# Substitutions in a minibinder against an Escherichia coli RHS repeat protein

Target, from the E. coli RHS repeat protein: MLARHSPAGRVEKFEYNAAHGQLSRYTAADGAEWQYCYDERGLPVSLVSPQGEETRLAYTPQGLLSGIFRQDERRLGIEYDHHNRPETLTDVMGREHHTEYSGHDLPVKMRGPSGQSVRLQWQQHHKLSGIERAGTGAEGFRYDRHGNLLAWTDGNGVV

Starting minibinder, 64 residues: MSSLEDLAYIINGSDEEIREYARRTGRNLAFVNLFIKIKKINRLTLVPIAVYAYIFDDDDDFLR

Predicted structure:
């Protein structure tokens, strides 16, 4: 069990399963306990809230995340193209969001169900550097040479 | 929208940077730890999910 002390004296706790050293329980500083479960491949398959609400994760046979569920309702579905890249996200209403990729397997555009779209901009080392939505200016991130986030702007010039 | 900074850290940050960001901003570390694990399995899967959550999901509780 690993413990972390907060400034108010309350203690976060991290507990790990003995078999594989994977986080099995997190206790927040306020005492709220969250539980993690894994399948035999070591993939996380559930997170249980202090109130007993379960977030369940489903996977393709290849081990790629294919669904996120709460209260037995699919909140997000993920379908993959023939290169195992996420192509279609399906929301709780069954509406589809599509992702397009560059020749380097970076997602460069996402389109929502009404045709609304977002473009993604990338810098060296696969760092996301900007997001551009129709009808607003580009939102951007700047990083120093060590990778620390220095600044960002939203599409309206507000940071 | 504080969510833009969430997106930057989730996609670009190291595990330690993401956790430290989450602690200092009051984010739910239980979900943060879950998404760090998903990122290790396949970062390519995480990017569209995080962008979806930031851009298209008005409720925002999906990642919180």
């Amino acid at each position: 069990m690993l413990a972390r002390h907060s400034p108010a004296g309350r203690v976060e706790k991290f507990e790990y399963n003995a078999a594989h050293g994977q986080l099995s329980r997190y206790t927040a500083a306020d005492g709220a306990e969250w539980q993690y479960c894994y399948d035999e491949r070591g993939l996380p398959v559930s997170l249980v809230s202090p109130q007993g609400e379960e977030t369940r994760l489903a996977y393709t046979p290849q081990g790629l995340l294919s669904g996120i569920f709460r209260q037995d309702e699919r909140r997000l579905g993920i379908e993959y193209d023939h290169h195992n890249r996420p192509e279609t996200l399906t929301d709780v209403m069954g509406r589809e969001h599509h992702t397009e990729y560059s020749g380097h397997d970076l997602p460069v555009k996402m389109r929502g169900p009404s045709g609304q779209s977002v473009r993604l901009q990338w810098q060296q080392h696969h760092k996301l550097s900007g997001i551009e939505r129709a009808g607003t200016g580009a939102e951007g991130f700047r990083y120093d040479r060590h990778g620390n986030l220095l600044a960002w702007t939203d599409g309206n010039g507000v940071v | 929208m504080s969510s833009l900074e969430d997106l930057a850290y989730i996609i670009n940050g190291s595990d330690e940077e993401i956790r430290e960001y989450a602690r200092r901003t009051g984010r739910n570390l239980a979900f943060v730890n879950l998404f760090i694990k998903i990122k290790k399995i396949n970062r390519l899967t995480l990017v569209p999910i995080a962008v979806y959550a930031y851009i298209f999901d008005d409720d925002d509780d999906f990642l919180r």

The site was a broad surface of strands and loops, rich in aromatic and aliphatic side chains. Binder helix 1 lay against target L128, F141 and Y143, and helix 2 reached target E12. Helix 3 crossed target W34, P44 and L47, while helix 4 ran from target P86 to V118 and R133.

All structures and binding outcomes here came from computational prediction, not from measurement. Each mutant was compared with the parent, the best design up to that point, and substitutions are numbered by binder position.

## 1. A30D + L44T + P48V

Predicted binding was weaker for A30D + L44T + P48V, so the starting design remained the parent. In helix 3, D30 gained a hydrogen bond to target W34 but lost alanine's contact with target L47 and its backbone hydrogen bond to target Y36. In helix 4, T44 lost target R85, while V48 added target L89 and P107 to proline's contacts. The combination concealed which change was costly.

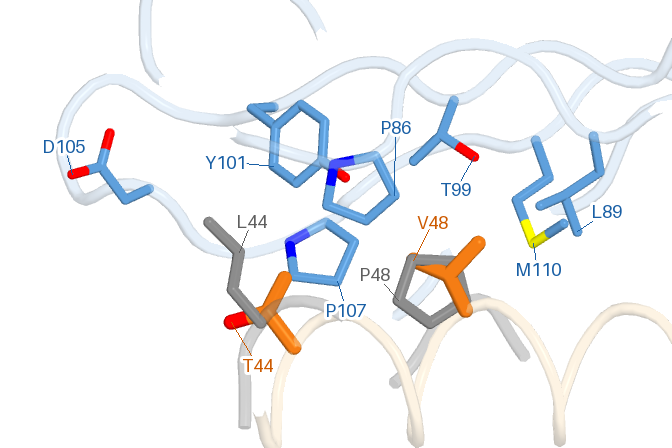
P48V and L44T near target P86, Y101 and M110, with old side chains in gray, new ones in orange and target residues in blue. Here and below, any dashes link polar atoms that lie close in one sampled model; only those that persist from model to model count as bonds in the text.

## 2. L29A + A30F

L29A + A30F was predicted to impair binding severely and was discarded. Shortening binder residue 29 removed its contact with target Y26, leaving only a graze with target F14. F30 lay against target Y36 and L47 but lost target W34 and the backbone hydrogen bond. Removing bulk at one position and adding it at the next may have seated helix 3 poorly.

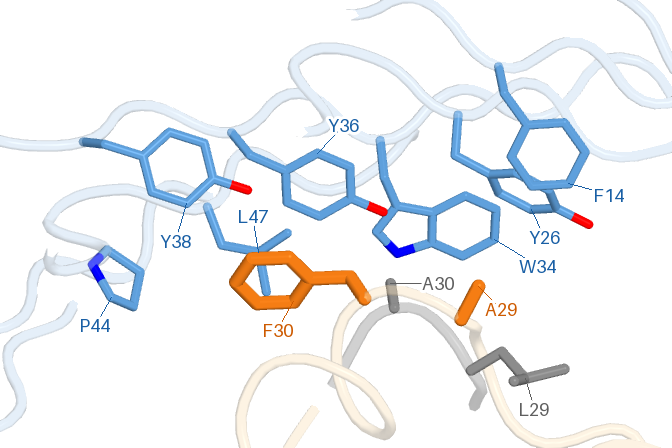
A30F and L29A among target F14, Y26, W34, Y36 and L47.

## 3. E17Y + L29Y + P48D

With E17Y + L29Y + P48D, predicted binding was far weaker, and the parent stood. The mutant could not be placed reliably, so its contacts were unknown. In the parent, E17 in helix 2 had no persistent partner, L29 met target Y26, and P48 sat against target P86 and M110. Burying a charge in that last, nonpolar patch was a plausible cause, though either tyrosine could have contributed.

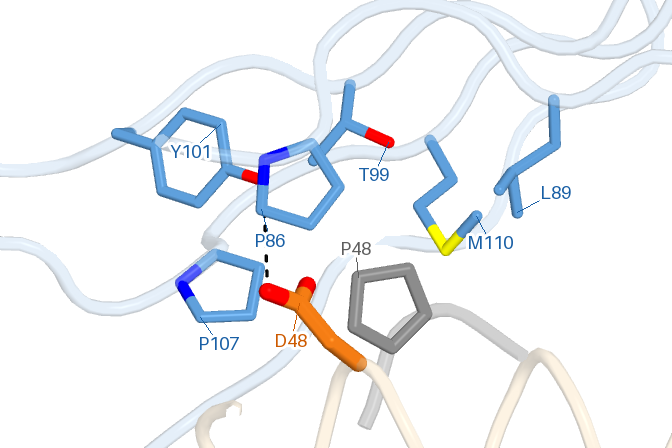
P48D with target P86, L89, P107 and M110.

## 4. A30D + I55F

The predicted effect of A30D + I55F was positive, and this mutant became the parent. D30 again traded alanine's backbone hydrogen bond for a bond to target W34, whose indole NH suits a carboxylate. In helix 4, F55 kept isoleucine's contacts with target V118 and R133 and also reached target I131, suggesting that the ring covered this surface more fully. Neither substitution could be credited alone.

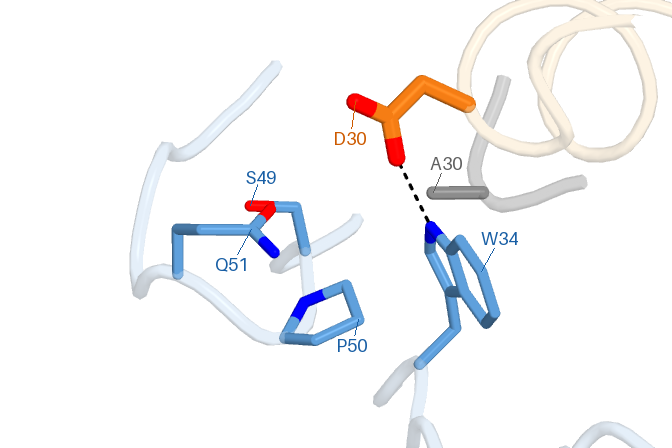
A30D near target W34, S49 and P50, with the old binder superimposed on the new pose.

## 5. L4S

L4S was predicted to improve binding and was carried forward. In helix 1, leucine had touched target I131, E139, F141 and W152. Serine kept F141 and formed a hydrogen bond with the E139 carboxylate, so a small hydroxyl probably suited this charged neighbor better than a hydrocarbon did. Binder V51 also gained contact with target V118 and L120, hinting that helix 4 had settled differently.

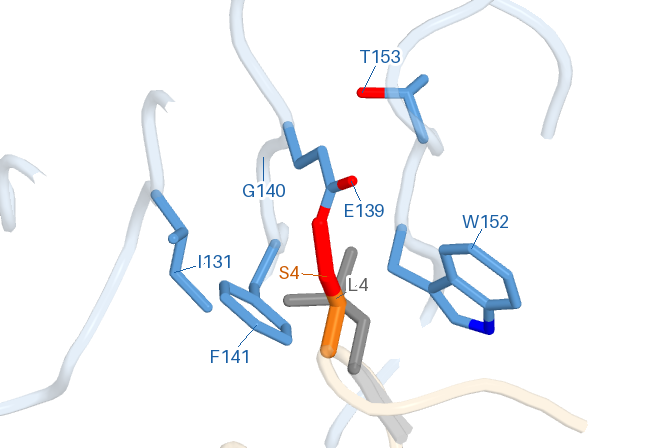
L4S beside target I131, E139, F141 and W152.

## 6. R43P + L44T + T45V

R43P + L44T + T45V left predicted binding about the same, and the parent was kept. At the start of helix 4, P43 gave up arginine's hydrogen bond to the target H126 backbone, and T44 only brushed target P86 and D105. V45 retained contact with target L65 and P86, replacing threonine's hydrogen bond to target Y80 with a nonpolar contact. Neither hydrogen bond appeared essential.

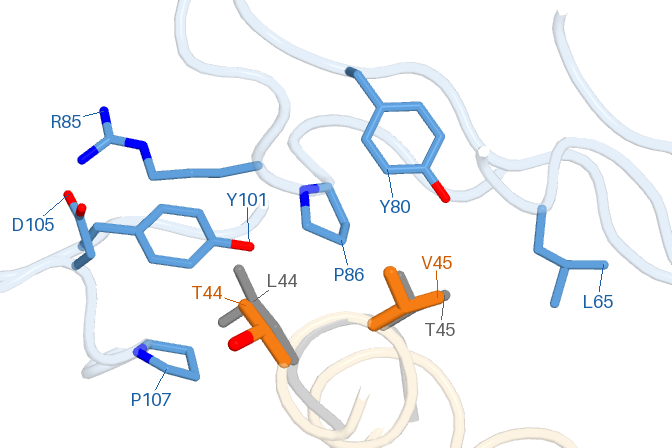
T45V and L44T near target L65, Y80, R85 and P86.

## 7. E5K + L29M + K37L

Predicted binding was stronger with E5K + L29M + K37L, which became the new parent. K5 touched target W152 as glutamate had, and M29 touched target W34 as leucine had. L37 stayed against target Y36 and P44 but lost lysine's hydrogen bond to target Y38. Leucine may have suited those rings better than a charged group, and lysine can interact favorably with tryptophan, but the contacts showed no clear source for the gain.

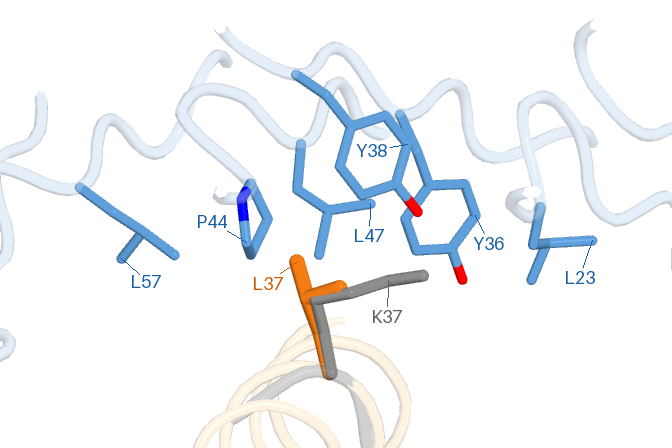
K37L among target Y36, Y38, P44 and L47.

## 8. R43P + V47A

The predicted effect of R43P + V47A was neutral, so neither was adopted. Proline again lost the interaction with target H126. Further along helix 4, valine had rested against target P107 and W122, which alanine scarcely reached. This stretch apparently tolerated smaller side chains.

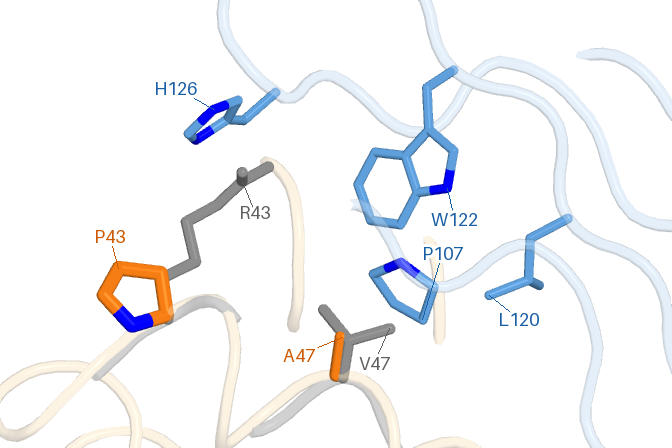
V47A and R43P near target P107, W122 and H126.

## 9. L44T

On its own, L44T made little difference to predicted binding, and the parent stayed. Leucine had contacted target L106, whereas threonine only skimmed target P86; binder T45 regained a contact with target L65. Position 44 seemed to contribute little, which suggested in hindsight that P48V was the likelier liability in mutant 1.

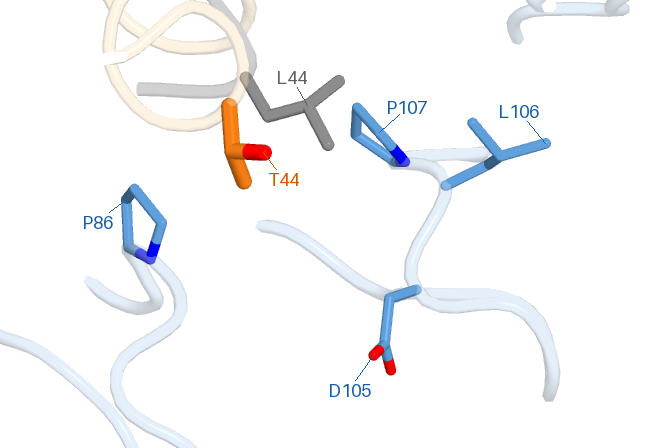
L44T beside target P86, D105 and L106.

## 10. I41Q + T45V

I41Q + T45V had a strongly negative predicted effect and was dropped. At the end of helix 3, isoleucine had nestled against target P44 and Y59, while glutamine made only glancing contact with target Q22, G42 and P44. V45 met target Y80 instead of P86. Because T45V had been tolerated in mutant 6, the likelier cause was exchanging a hydrophobic anchor at 41 for a polar amide.

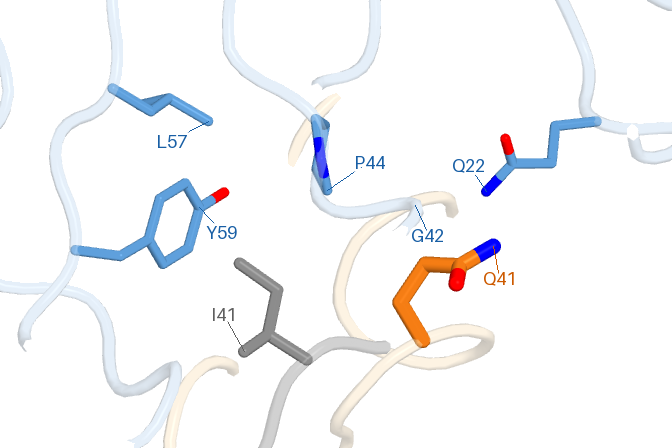
I41Q near target Q22, G42, P44 and Y59.

## 11. F35L

Predicted binding was essentially unchanged by F35L, which was not kept. Neither side chain at this helix 3 position made lasting contact with the target, consistent with one hydrophobic residue serving as well as the other.

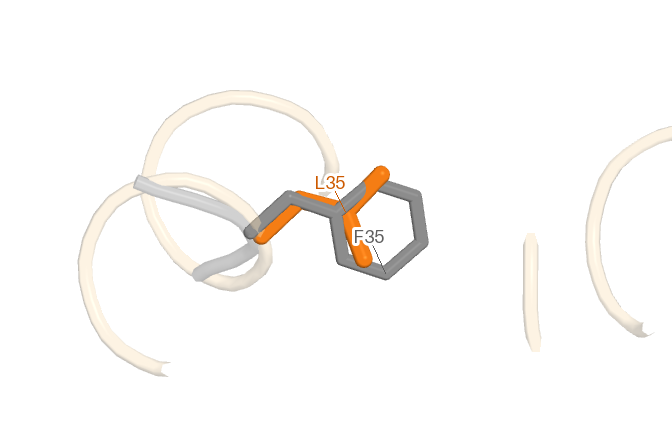
F35L, with no target residue close enough to be drawn.

## 12. L44T + V51A

L44T + V51A was predicted neither to improve nor to impair binding, leaving the parent in place. T44 again exchanged target L106 for faint contacts. Valine at 51, in the middle of helix 4, had touched target M110, V118 and L120, while alanine only just reached M110. The contacts did not explain why losing this hydrophobic packing cost so little.

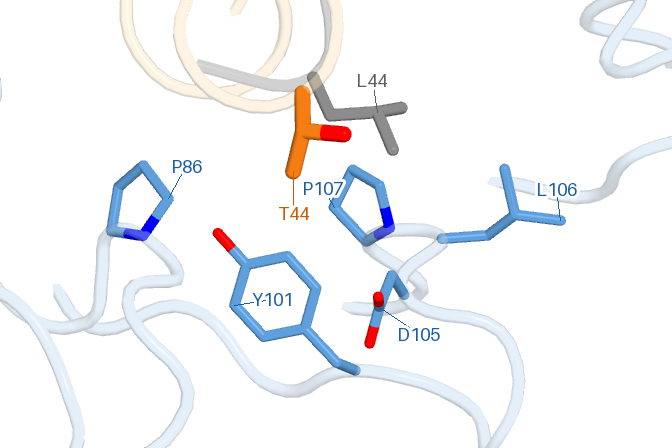
L44T near target P86, Y101, D105 and L106.

## 13. N33E + V51A

For N33E + V51A, predicted binding stayed level, and the parent was retained. In helix 3, E33 kept asparagine's contact with target W34, reached target Y26 and formed a hydrogen bond with target Y36. A51 again lost target V118 and L120. Either both changes were neutral, or a gain at one offset a loss at the other.

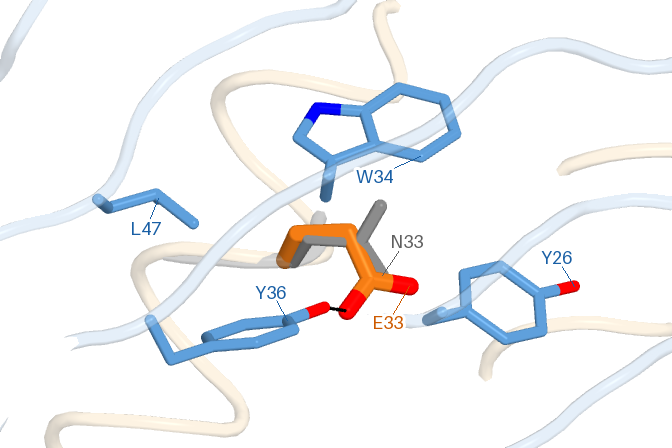
N33E among target Y26, W34 and Y36.

## 14. R23M + L34Y

The predicted effect of R23M + L34Y was negative, and the mutant was set aside. In helix 2, methionine still touched target E12 but could not reproduce arginine's salt bridge to it or the hydrogen bond to target Y26. In helix 3, Y34 kept target T55 but exchanged target L47 for I68. Lost charge pairing and an ill-fitting ring were both plausible causes.

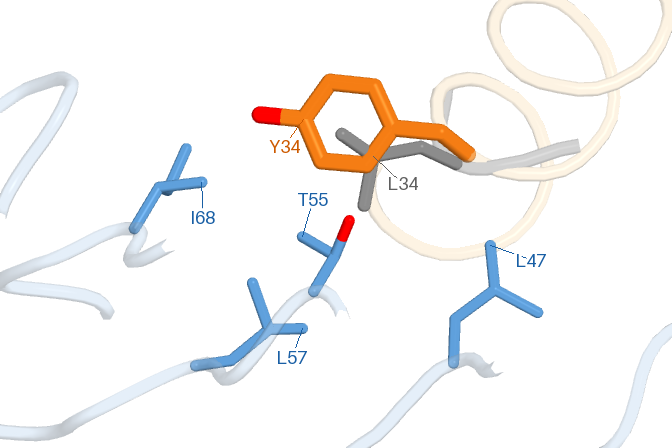
L34Y with target L47, T55, L57 and I68.

## 15. L7W + A8V + D30L

Predicted binding weakened with L7W + A8V + D30L, so the parent was unchanged. In helix 1, W7 added target F141 to its contacts and V8 added target L149, but binder I11 lost target L128, possibly through crowding. L30 still touched target W34 but could not accept its hydrogen bond. Extra hydrophobic bulk brought no net benefit.

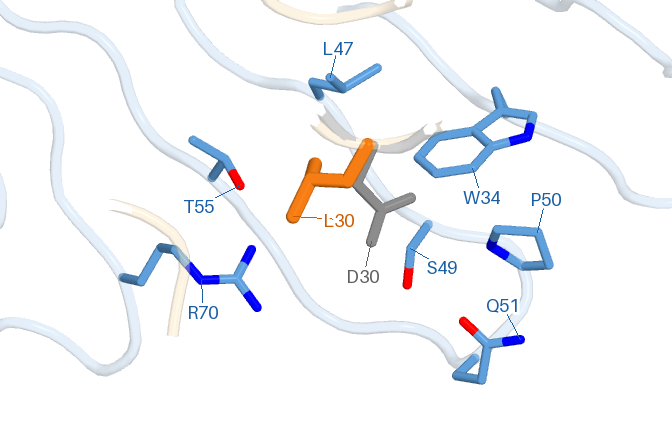
D30L near target W34, L47 and S49.

## 16. Y9D + L34Y + R43S

Y9D + L34Y + R43S was predicted to impair binding greatly and was rejected. D9 in helix 1 lost tyrosine's contact with target L149, and S43 lost target H126. Y34 touched target I68 in place of L47 and T55, and binder I38 came away from target L65. Since losing R43 had been tolerated before, suspicion fell on Y9D and on L34Y, now present in a second weakened mutant.

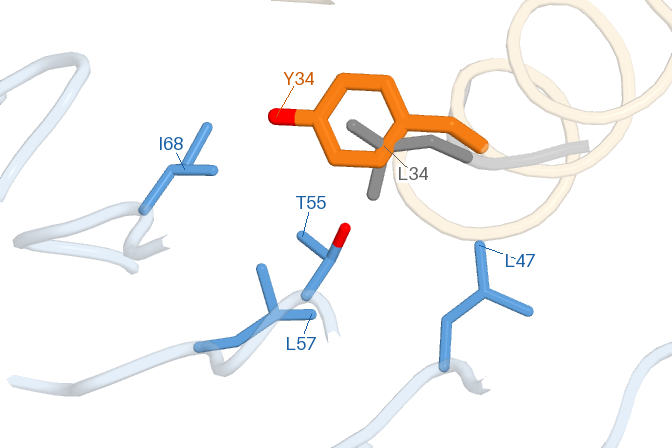
L34Y beside target L47, T55 and I68.

## 17. N33E

N33E alone had no appreciable predicted effect and was not carried forward. As in mutant 13, glutamate kept target W34, reached target Y26 and hydrogen-bonded to target Y36. The new bond may only have repaid the cost of drawing a carboxylate out of water. This also suggested that V51A had been neutral in that mutant.

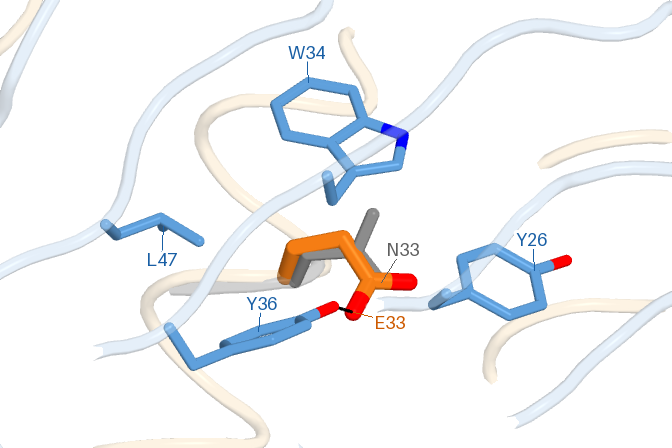
N33E next to target Y26, W34 and Y36.

## The final design and what the target favors

The best design was mutant 7, carrying L4S + E5K + L29M + A30D + K37L + I55F. Its interface was modelled with confidence, and its predicted binding was far stronger than that of the starting design.

Final sequence: MSSSKDLAYIINGSDEEIREYARRTGRNMDFVNLFILIKKINRLTLVPIAVYAYFFDDDDDFLR

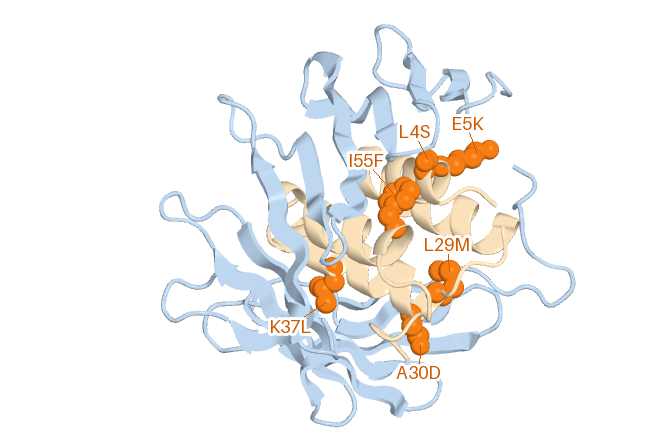
The whole final complex, with the target in pale blue, the binder in pale orange and side chains that differ from the start as orange spheres.

The predictions favored a mostly hydrophobic interface with a few well-placed polar groups. Helix 3 did best with aliphatic residues: binder L34 on target L47 and T55, L37 on target Y36 and P44, and I41 on target P44 and Y59. Helix 4 supplied P48 against target P86 and an aromatic F55 over target V118, I131 and R133. Binder I11, N12, I49, Y52 and F56 also held the modelled interface but were never varied.

Among polar groups, a small hydroxyl at binder position 4 facing target E139 had the clearest support, as the only improvement made by a single substitution. The preferred designs also had aspartate at 30 for target W34 and arginine at 23 for target E12. Positions 33, 35, 43, 44, 45, 47 and 51 tolerated the changes tried without a predicted gain.

On evidence from combined substitutions, the predictions argued against a polar residue at 41, tyrosine at 34, aspartate at 9, replacing P48, and added hydrophobic bulk at 7, 8 or 30.